# Substitutions in a minibinder against CutA

The target is the divalent-cation tolerance protein CutA from the PVC group: MRSSNLIVVQTTVASAKAARSLAKAIVQARLAACIQVSRIHSTYRWRNRIEHAAEWLLTAKTRRASAKALMAFIRRHHPYEVPEIVAFNIAHTSRAYGAWVLAETKP

The starting minibinder has 73 residues: SDAEDLRLFERSVRRARRALRALRAGDGGSRRAFRRFEREFNENWVLWALKFGPAYEELLAMFKEAKRLFDAQ

Predicted structure:
Amino acid sequence: MRSSNLIVVQTTVASAKAARSLAKAIVQARLAACIQVSRIHSTYRWRNRIEHAAEWLLTAKTRRASAKALMAFIRRHHPYEVPEIVAFNIAHTSRAYGAWVLAETKP
Amino acid sequence: SDAEDLRLFERSVRRARRALRALRAGDGGSRRAFRRFEREFNENWVLWALKFGPAYEELLAMFKEAKRLFDAQ
């Protein structure tokens, strides 16, 4: 199924508990249908130093119409000065999965 | 429980204030004070954002300032 109205939003947090709580809050608010949480290691330059951090990546599947609200919710509360909040278009899904995402993200 | 969440939040506010005072003064214990506050904050900030609204925003501002001071050491 080609999809122009489905999107992935990603962010990272510093603890497993924050990841679980944030994922639950987002799904409960119908801002995303599903959030997958992954433990990751990040390497990045910050204030002229190379930093290494163990983090938790949240990958949210949602409708495009909800993406701005979801990103704004994350940005408003996120404790990082420059939080990772990125979005990717979903090019294709299986028909059943795409329909489910749209159904679970209706206000 | 809501009462337990509030007690933890209030403790974290006290820890934030302690960490900020120590960081501003350049005290020898400032790094330890910040790390204790940071660990608790990283564990709980989502819950506090959802439950405590404007009070969380004050704590968040303290965390950002404390982090800035800590990183500048």
């Amino acid at each position: 199924m080609r999809s122009s109205n489905l999107i992935v939003v990603q962010t990272t947090v510093a603890s497993a508990k924050a990841a679980r709580s944030l994922a639950k809050a987002i799904v409960q608010a119908r801002l995303a249908a599903c959030i997958q949480v992954s433990r990751i290691h990040s390497t990045y330059r910050w204030r002229n130093r190379i930093e290494h951090a163990a983090e938790w990546l949240l990958t949210a599947k949602t409708r495009r119409a909800s993406a701005k609200a979801l990103m704004a919710f994350i940005r408003r509360h996120h404790p990082y000065e420059v939080p990772e909040i990125v979005a990717f278009n979903i090019a294709h899904t299986s028909r059943a999965y795409g329909a489910w995402v749209l159904a679970e993200t209706k206000p | 429980s809501d009462a337990e969440d509030l007690r933890l939040f209030e403790r974290s506010v006290r820890r934030a204030r302690r960490a900020l005072r120590a960081l501003r003064a350049g005290d020898g214990g400032s790094r330890r004070a910040f790390r204790r506050f940071e660990r608790e904050f990283n564990e709980n900030w989502v819950l506090w954002a959802l439950k405590f609204g404007p009070a969380y925003e004050e704590l968040l501002a303290m965390f950002k300032e404390a982090k800035r001071l800590f990183d500048a050491q």

The site on CutA includes two helical stretches, one bearing Lys17, Ala18, Ser21, Leu22 and Ala25, the other Phe73, Arg75, Arg76 and His77. Loops supply Ala14, Ser15 and His78 through Glu81, with Val13, Trp46 and Arg47 completing the surface.

Every structure and outcome here is computed rather than measured, so each is at best a reasonable guess. Each round makes substitutions in the incumbent, the best binder design so far.

## Round 1: Glu43 to Tyr, Val46 to Tyr

In the binder's second helix, Glu43 rests against target Lys17, and Val46 against target Ala18, Ser21 and Leu22. Does changing both to Tyr compromise recognition?

Yes, predicted recognition suffers badly, and the binder no longer has a reliable placement. Tyrosine may be too large for the space valine fills, though either substitution could be responsible.

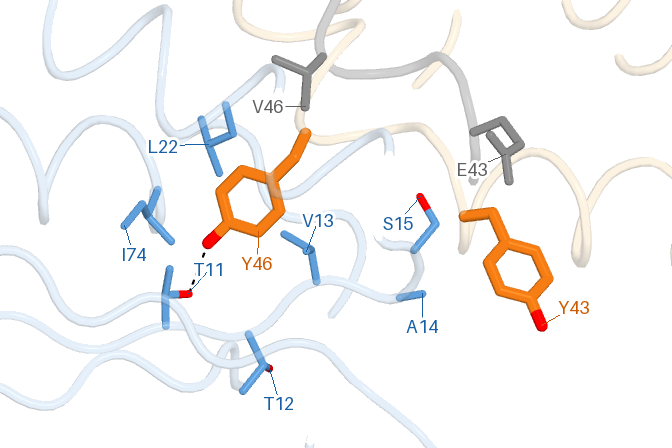
Val46 to Tyr and Glu43 to Tyr, with old side chains gray, new ones orange and target residues, including Ala14, Ser15 and Leu22, blue. Dashes in these pictures mark polar contacts in a single prediction; a bond that most other predictions lack is treated as absent in the text.

## Round 2: Trp45 to Thr

Trp45, also in the second helix, touches target Ala18, His77, His78 and Pro79. Is the Thr variant worth synthesizing for tighter binding?

No, it is predicted to bind far worse. No convincing bound arrangement emerges, probably because threonine cannot bridge the two sides of the site as the broad indole ring does.

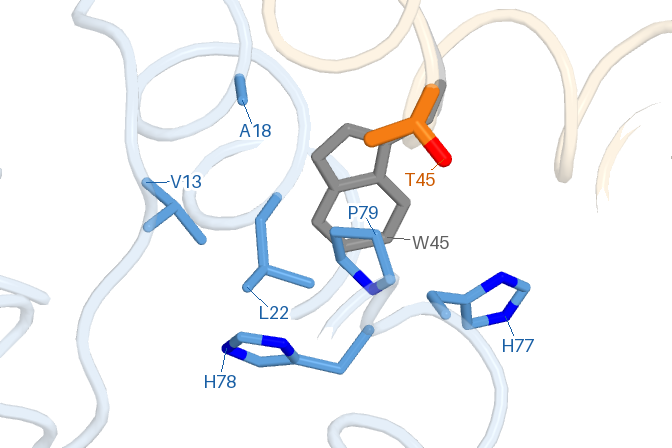
Trp45 to Thr, with target Ala18, Leu22, His77, His78 and Pro79.

## Round 3: Glu57 to Arg

Glu57, in the binder's third helix, forms a salt bridge with target Arg76. Is the Arg variant at least as good as the incumbent?

Yes, it matches the incumbent in predicted binding, but ties are not carried forward. Arg57 loses the salt bridge and only grazes target His77, suggesting that this charge pair contributes little.

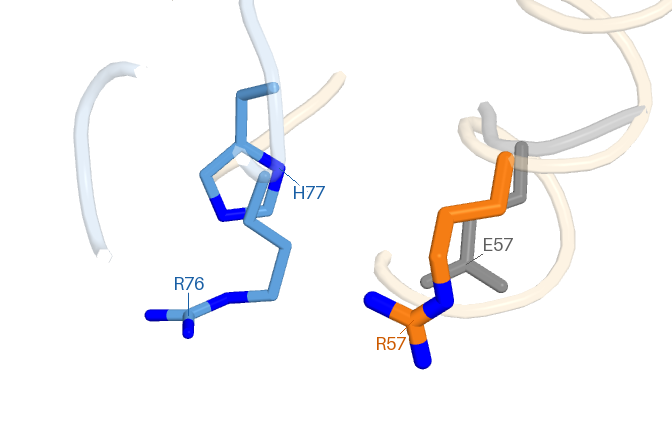
Glu57 to Arg, with target Arg76 and His77.

## Round 4: Leu50 to Met, Glu57 to Asp

Second-helix Leu50 lies against target Ala25 and Phe73, while binder Glu57 pairs with target Arg76. True or false: substituting Met and Asp, respectively, weakens binding?

False; modelled binding barely shifts, and neither is kept. Met50 retains leucine's partners and adds target His77, while Asp57 preserves the salt bridge. Both conserve the original chemistry, which may explain the tie.

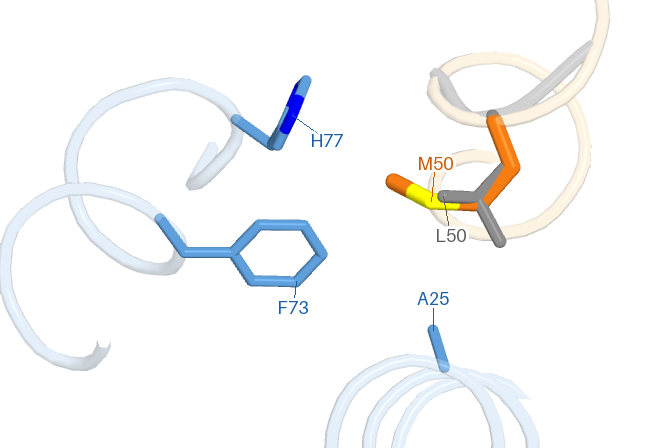
Leu50 to Met, with target Ala25, Phe73 and His77.

## Round 5: Asn42 to Asp

Second-helix Asn42 touches target Ala14 and makes a backbone hydrogen bond to target Ser15. Is it correct that the Asp variant outperforms the incumbent?

No, predicted performance is on par, so Asn42 stays. Aspartate keeps both contacts, plausibly because it has a similar shape and a backbone bond does not need the side-chain amide.

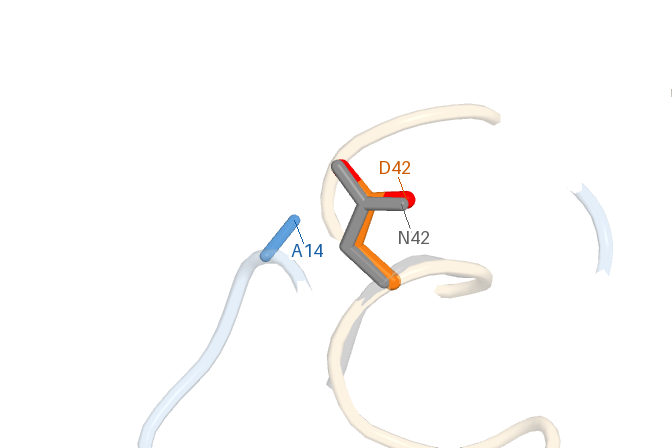
Asn42 to Asp, with target Ala14.

## Round 6: Ala49 to Met

Ala49, in the second helix, sits against target His77. Does changing it to Met compromise recognition?

No, predicted recognition improves, and this variant becomes the incumbent. Met49 reaches target Phe73 as well as His77. Its long, flexible side chain probably covers ring surfaces that alanine leaves exposed, outweighing a lost contact between binder Trp45 and target His78.

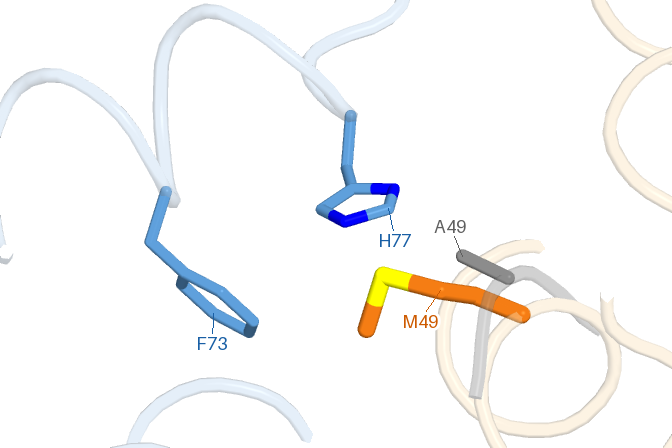
Ala49 to Met, with target Phe73 and His77.

## Round 7: Glu43 to Asp

In the incumbent, Glu43 only brushes target Ser15, Lys17 and Ala18. Is the Asp variant worth making if the goal is tighter binding?

Probably not; computed binding looks unchanged, and Glu43 remains. Asp43 gains a hydrogen bond to target Ser15 while binder Asn42 loses its backbone bond to that residue, so the two effects may cancel.

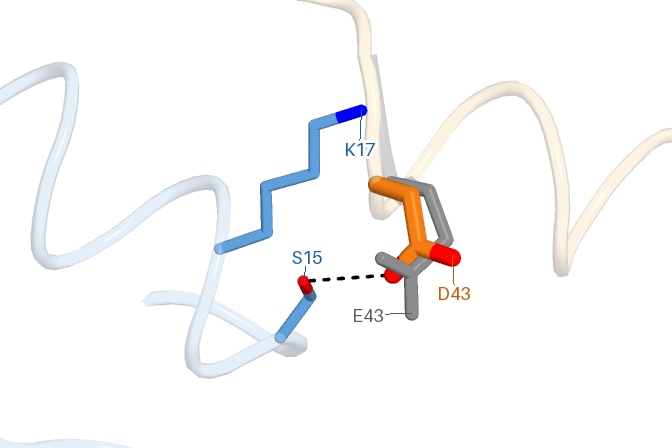
Glu43 to Asp, with target Ser15 and Lys17.

## Round 8: Lys64 to Trp

Third-helix Lys64 leans on target Pro79. If a binder must at least equal the incumbent, does the Trp variant clear that bar?

No, its predicted binding falls short, and it is dropped. Trp64 hydrogen-bonds to the backbone of target Pro79, and binder Trp45 and Tyr56 gain packing against target His78 and His77, respectively. These added contacts do not explain the decline.

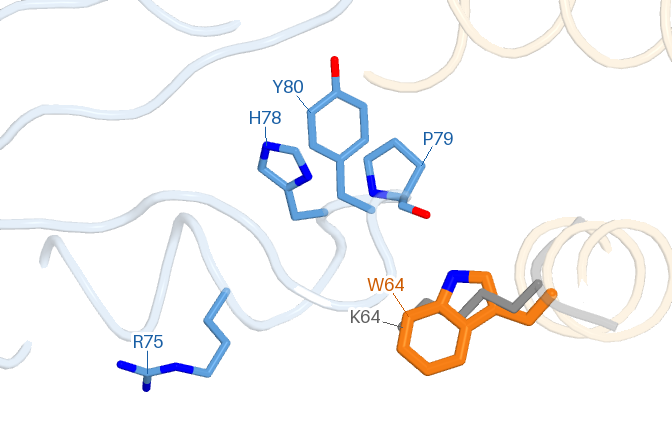
Lys64 to Trp, with target Arg75, His78, Pro79 and Tyr80.

## Round 9: Asn42 to Asp, Asn44 to Arg

In the second helix, Asn42 meets target Ala14 and Ser15, and Asn44 hydrogen-bonds to target Lys17. True or false: Asp42 with Arg44 makes a weaker binder?

False; predicted binding hardly moves, and the incumbent stands. Asp42 keeps its contacts, while Arg44 trades the hydrogen bond for a positive charge near the positive Lys17. Solvent and side-chain flexibility may soften the repulsion.

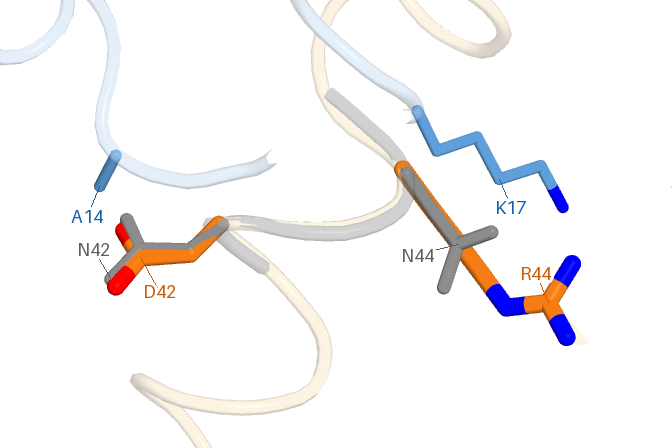
Asn42 to Asp and Asn44 to Arg, with target Ala14 and Lys17.

## Round 10: Trp45 to Met, Tyr56 to Leu

Binder Trp45 touches target Ala18, His77 and Pro79, and third-helix Tyr56 hydrogen-bonds to the His77 backbone. Does the variant with Met45 and Leu56 outperform the incumbent?

No, it is predicted to do far worse and is discarded. Its position on CutA becomes uncertain. Methionine lacks tryptophan's flat surface and leucine lacks tyrosine's hydroxyl; round 2 suggests that losing Trp45 could be enough, but the effects are not separated here.

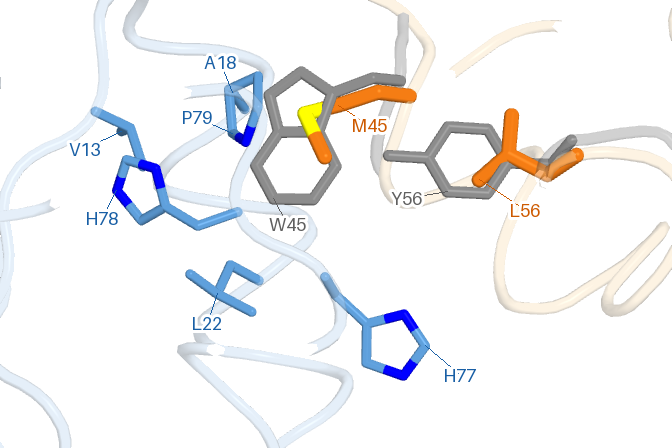
Trp45 to Met and Tyr56 to Leu, with target Ala18, Leu22, His77 and Pro79.

## Round 11: Phe63 to Leu

Third-helix Phe63 presses against target Pro79. Does changing it to Leu compromise recognition?

No, modelled recognition is essentially unaffected, and Phe63 stays. Leucine still meets Pro79, so a smaller hydrophobic group seems sufficient. Elsewhere, binder Lys67 gains a hydrogen bond to the Pro79 backbone, while binder Asp71 comes near the similarly charged target Glu81.

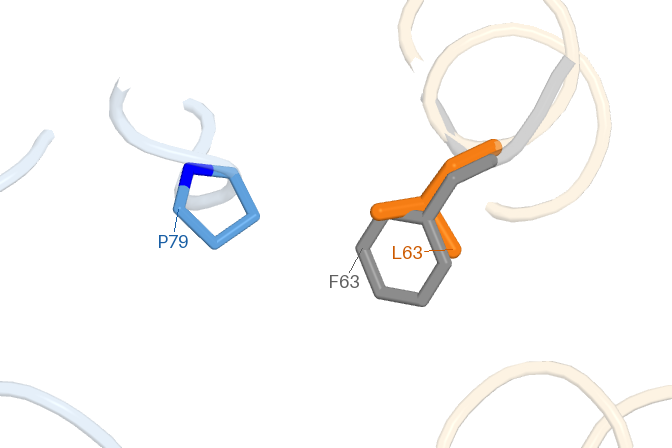
Phe63 to Leu, with target Pro79.

## Round 12: Glu43 to Asp, Phe52 to Tyr

In the second helix, Glu43 skims target Ser15, Lys17 and Ala18, and Phe52 has no lasting contact with CutA. Is the variant with Asp43 and Tyr52 worth synthesizing for tighter binding?

Probably not; expected binding is about the same, and neither is adopted. Asp43 again hydrogen-bonds to target Ser15 without evident benefit, and the added hydroxyl of Tyr52 finds no regular partner on the target.

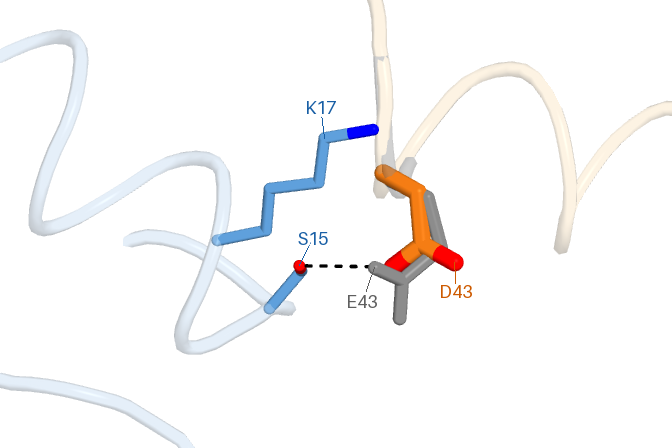
Glu43 to Asp, with target Ser15 and Lys17.

## Round 13: Lys64 to Tyr, Asp71 to Val

In the third helix, Lys64 rests on target Pro79, and Asp71 just reaches target Trp46 and Arg47. Does the variant with Tyr64 and Val71 at least match the incumbent?

No, it falls short in the prediction and is set aside. Tyr64 touches target Pro79 and hydrogen-bonds to the His78 backbone, while Val71 settles against target Arg47. Together with round 8, this hints that rings suit position 64 poorly, though Val71 may share the blame.

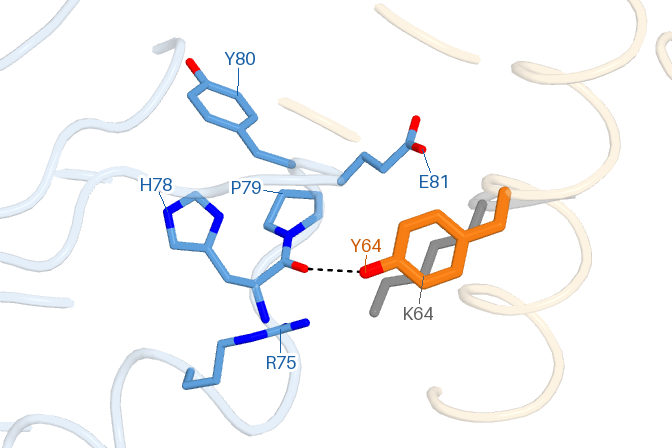
Lys64 to Tyr, with target Arg75 and His78 through Glu81.

## Round 14: Glu57 to Asp, Lys64 to Arg

Binder Glu57 pairs with target Arg76, and binder Lys64 contacts target Pro79. True or false: substituting Asp and Arg, respectively, weakens binding?

False; predicted binding strengthens, and both pass into the new incumbent. Asp57 keeps the salt bridge. Arg64 hydrogen-bonds to the backbone of target Arg75, His78 and Pro79 and lies against Glu81, while binder Glu43 and Trp45 regain packing with target Lys17 and His78, respectively. Arginine's guanidinium group suits a cluster of backbone carbonyls, making it the likelier contributor, although it is not tested alone.

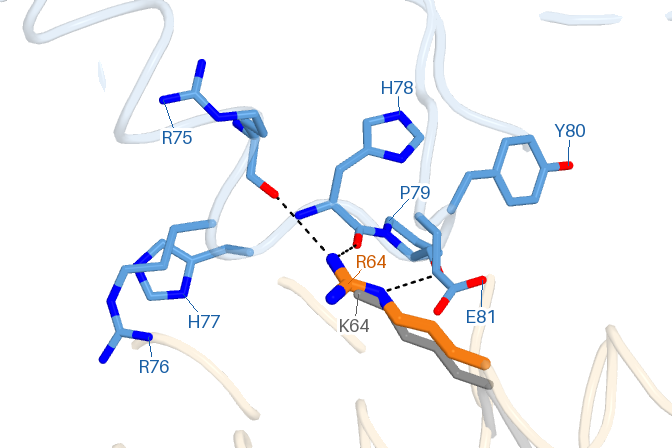
Lys64 to Arg, with target Arg75 through Glu81.

## Round 15: Arg64 to Trp

Binder Arg64 bonds to the backbone of target Arg75, His78 and Pro79 and touches Glu81. Is it correct that the Trp variant outperforms the incumbent?

No, its computed binding is far worse, so Arg64 stays. Trp64 lies against target Pro79, Tyr80 and Glu81 without those hydrogen bonds, and binder Leu60 loses contact with target His77. Packing a ring here apparently cannot replace the polar network.

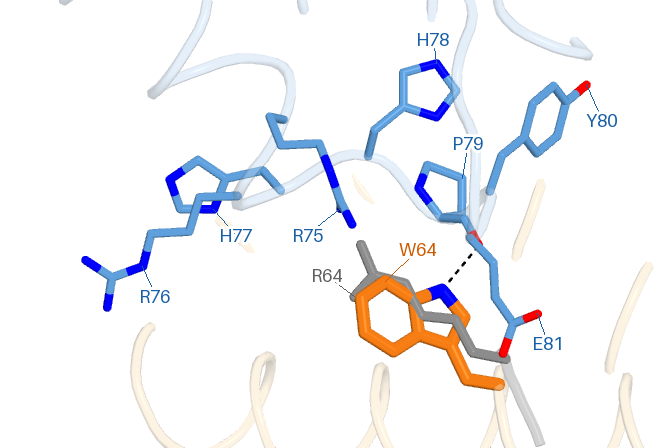
Arg64 to Trp, with target Arg75 through Glu81.

## Round 16: Phe41 to Arg, Phe63 to Ala

Second-helix Phe41 and third-helix Phe63 both touch target Pro79. Does changing them to Arg and Ala, respectively, compromise recognition?

Yes, predicted recognition declines, and both phenylalanines stay. Arg41 still meets Pro79, but Ala63 has no consistent contact, and binder Arg64 loses its bond to Pro79 and its contact with target Glu81. Thinner hydrophobic cover may loosen the fit around this loop, though neither substitution is isolated.

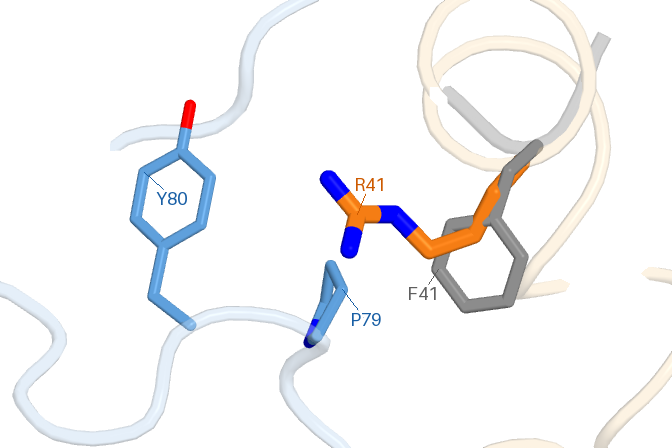
Phe41 to Arg, with target Pro79 and Tyr80.

## Round 17: Trp48 to Phe

Second-helix Trp48 makes no persistent contact with CutA. Is the Phe variant worth synthesizing for tighter binding?

Yes, likely so; it is predicted to bind better and becomes the incumbent. Phe48 has no persistent target contact either, so the contacts leave the gain unexplained. An effect on the binder's own packing is possible.

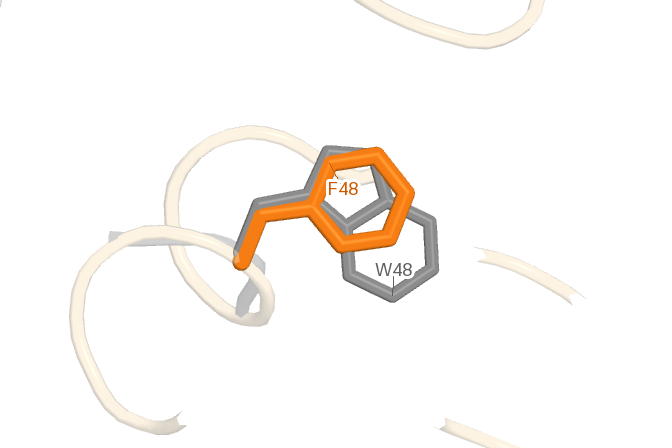
Trp48 to Phe, with no target residue near enough to be drawn.

## What does CutA want from a binder?

The best design overall comes from round 17: SDAEDLRLFERSVRRARRALRALRAGDGGSRRAFRRFEREFNENWVLFMLKFGPAYDELLAMFREAKRLFDAQ

It carries Trp48 to Phe, Ala49 to Met, Glu57 to Asp and Lys64 to Arg. It is predicted to bind far better than the starting design, with a confidently modelled interface.

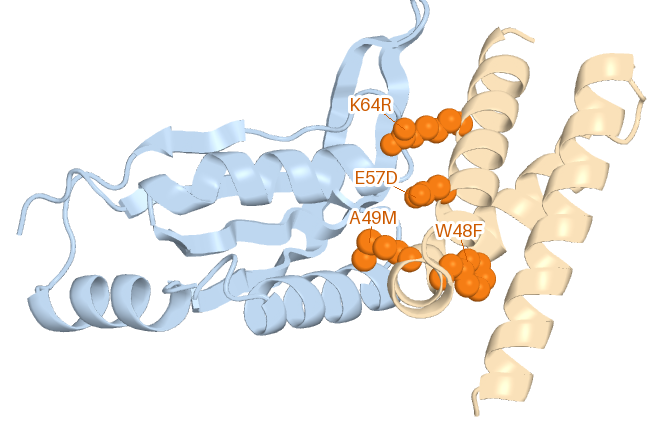
The whole final complex, with the target pale blue, the binder pale orange and side chains that differ from the start as orange spheres.

The predictions favor a hydrophobic center built on binder Trp45, which spans target Ala18, Leu22, His77, His78 and Pro79. Beside it, compact Val46 fits against target Ala18, Ser21 and Leu22, and the longer Met49 covers target Phe73 and His77. Binder Phe41, Leu60 and Phe63 surround target Pro79, with leucine also acceptable at 63. Away from the interface, Phe is favored over Trp at 48.

Among polar contacts, the predictions favor bonds to the target's backbone, especially from arginine at binder position 64. Tyr56 supplies such a bond too, though its separate value is untested. Binder positions 42, 44 and 57 tolerate the charge changes tried, and 43 accepts either acid.

The predictions argue against replacing Trp45 with a smaller residue or putting an aromatic ring at 64. They also disfavor tyrosines at both 43 and 46, and pairing Arg41 with Ala63.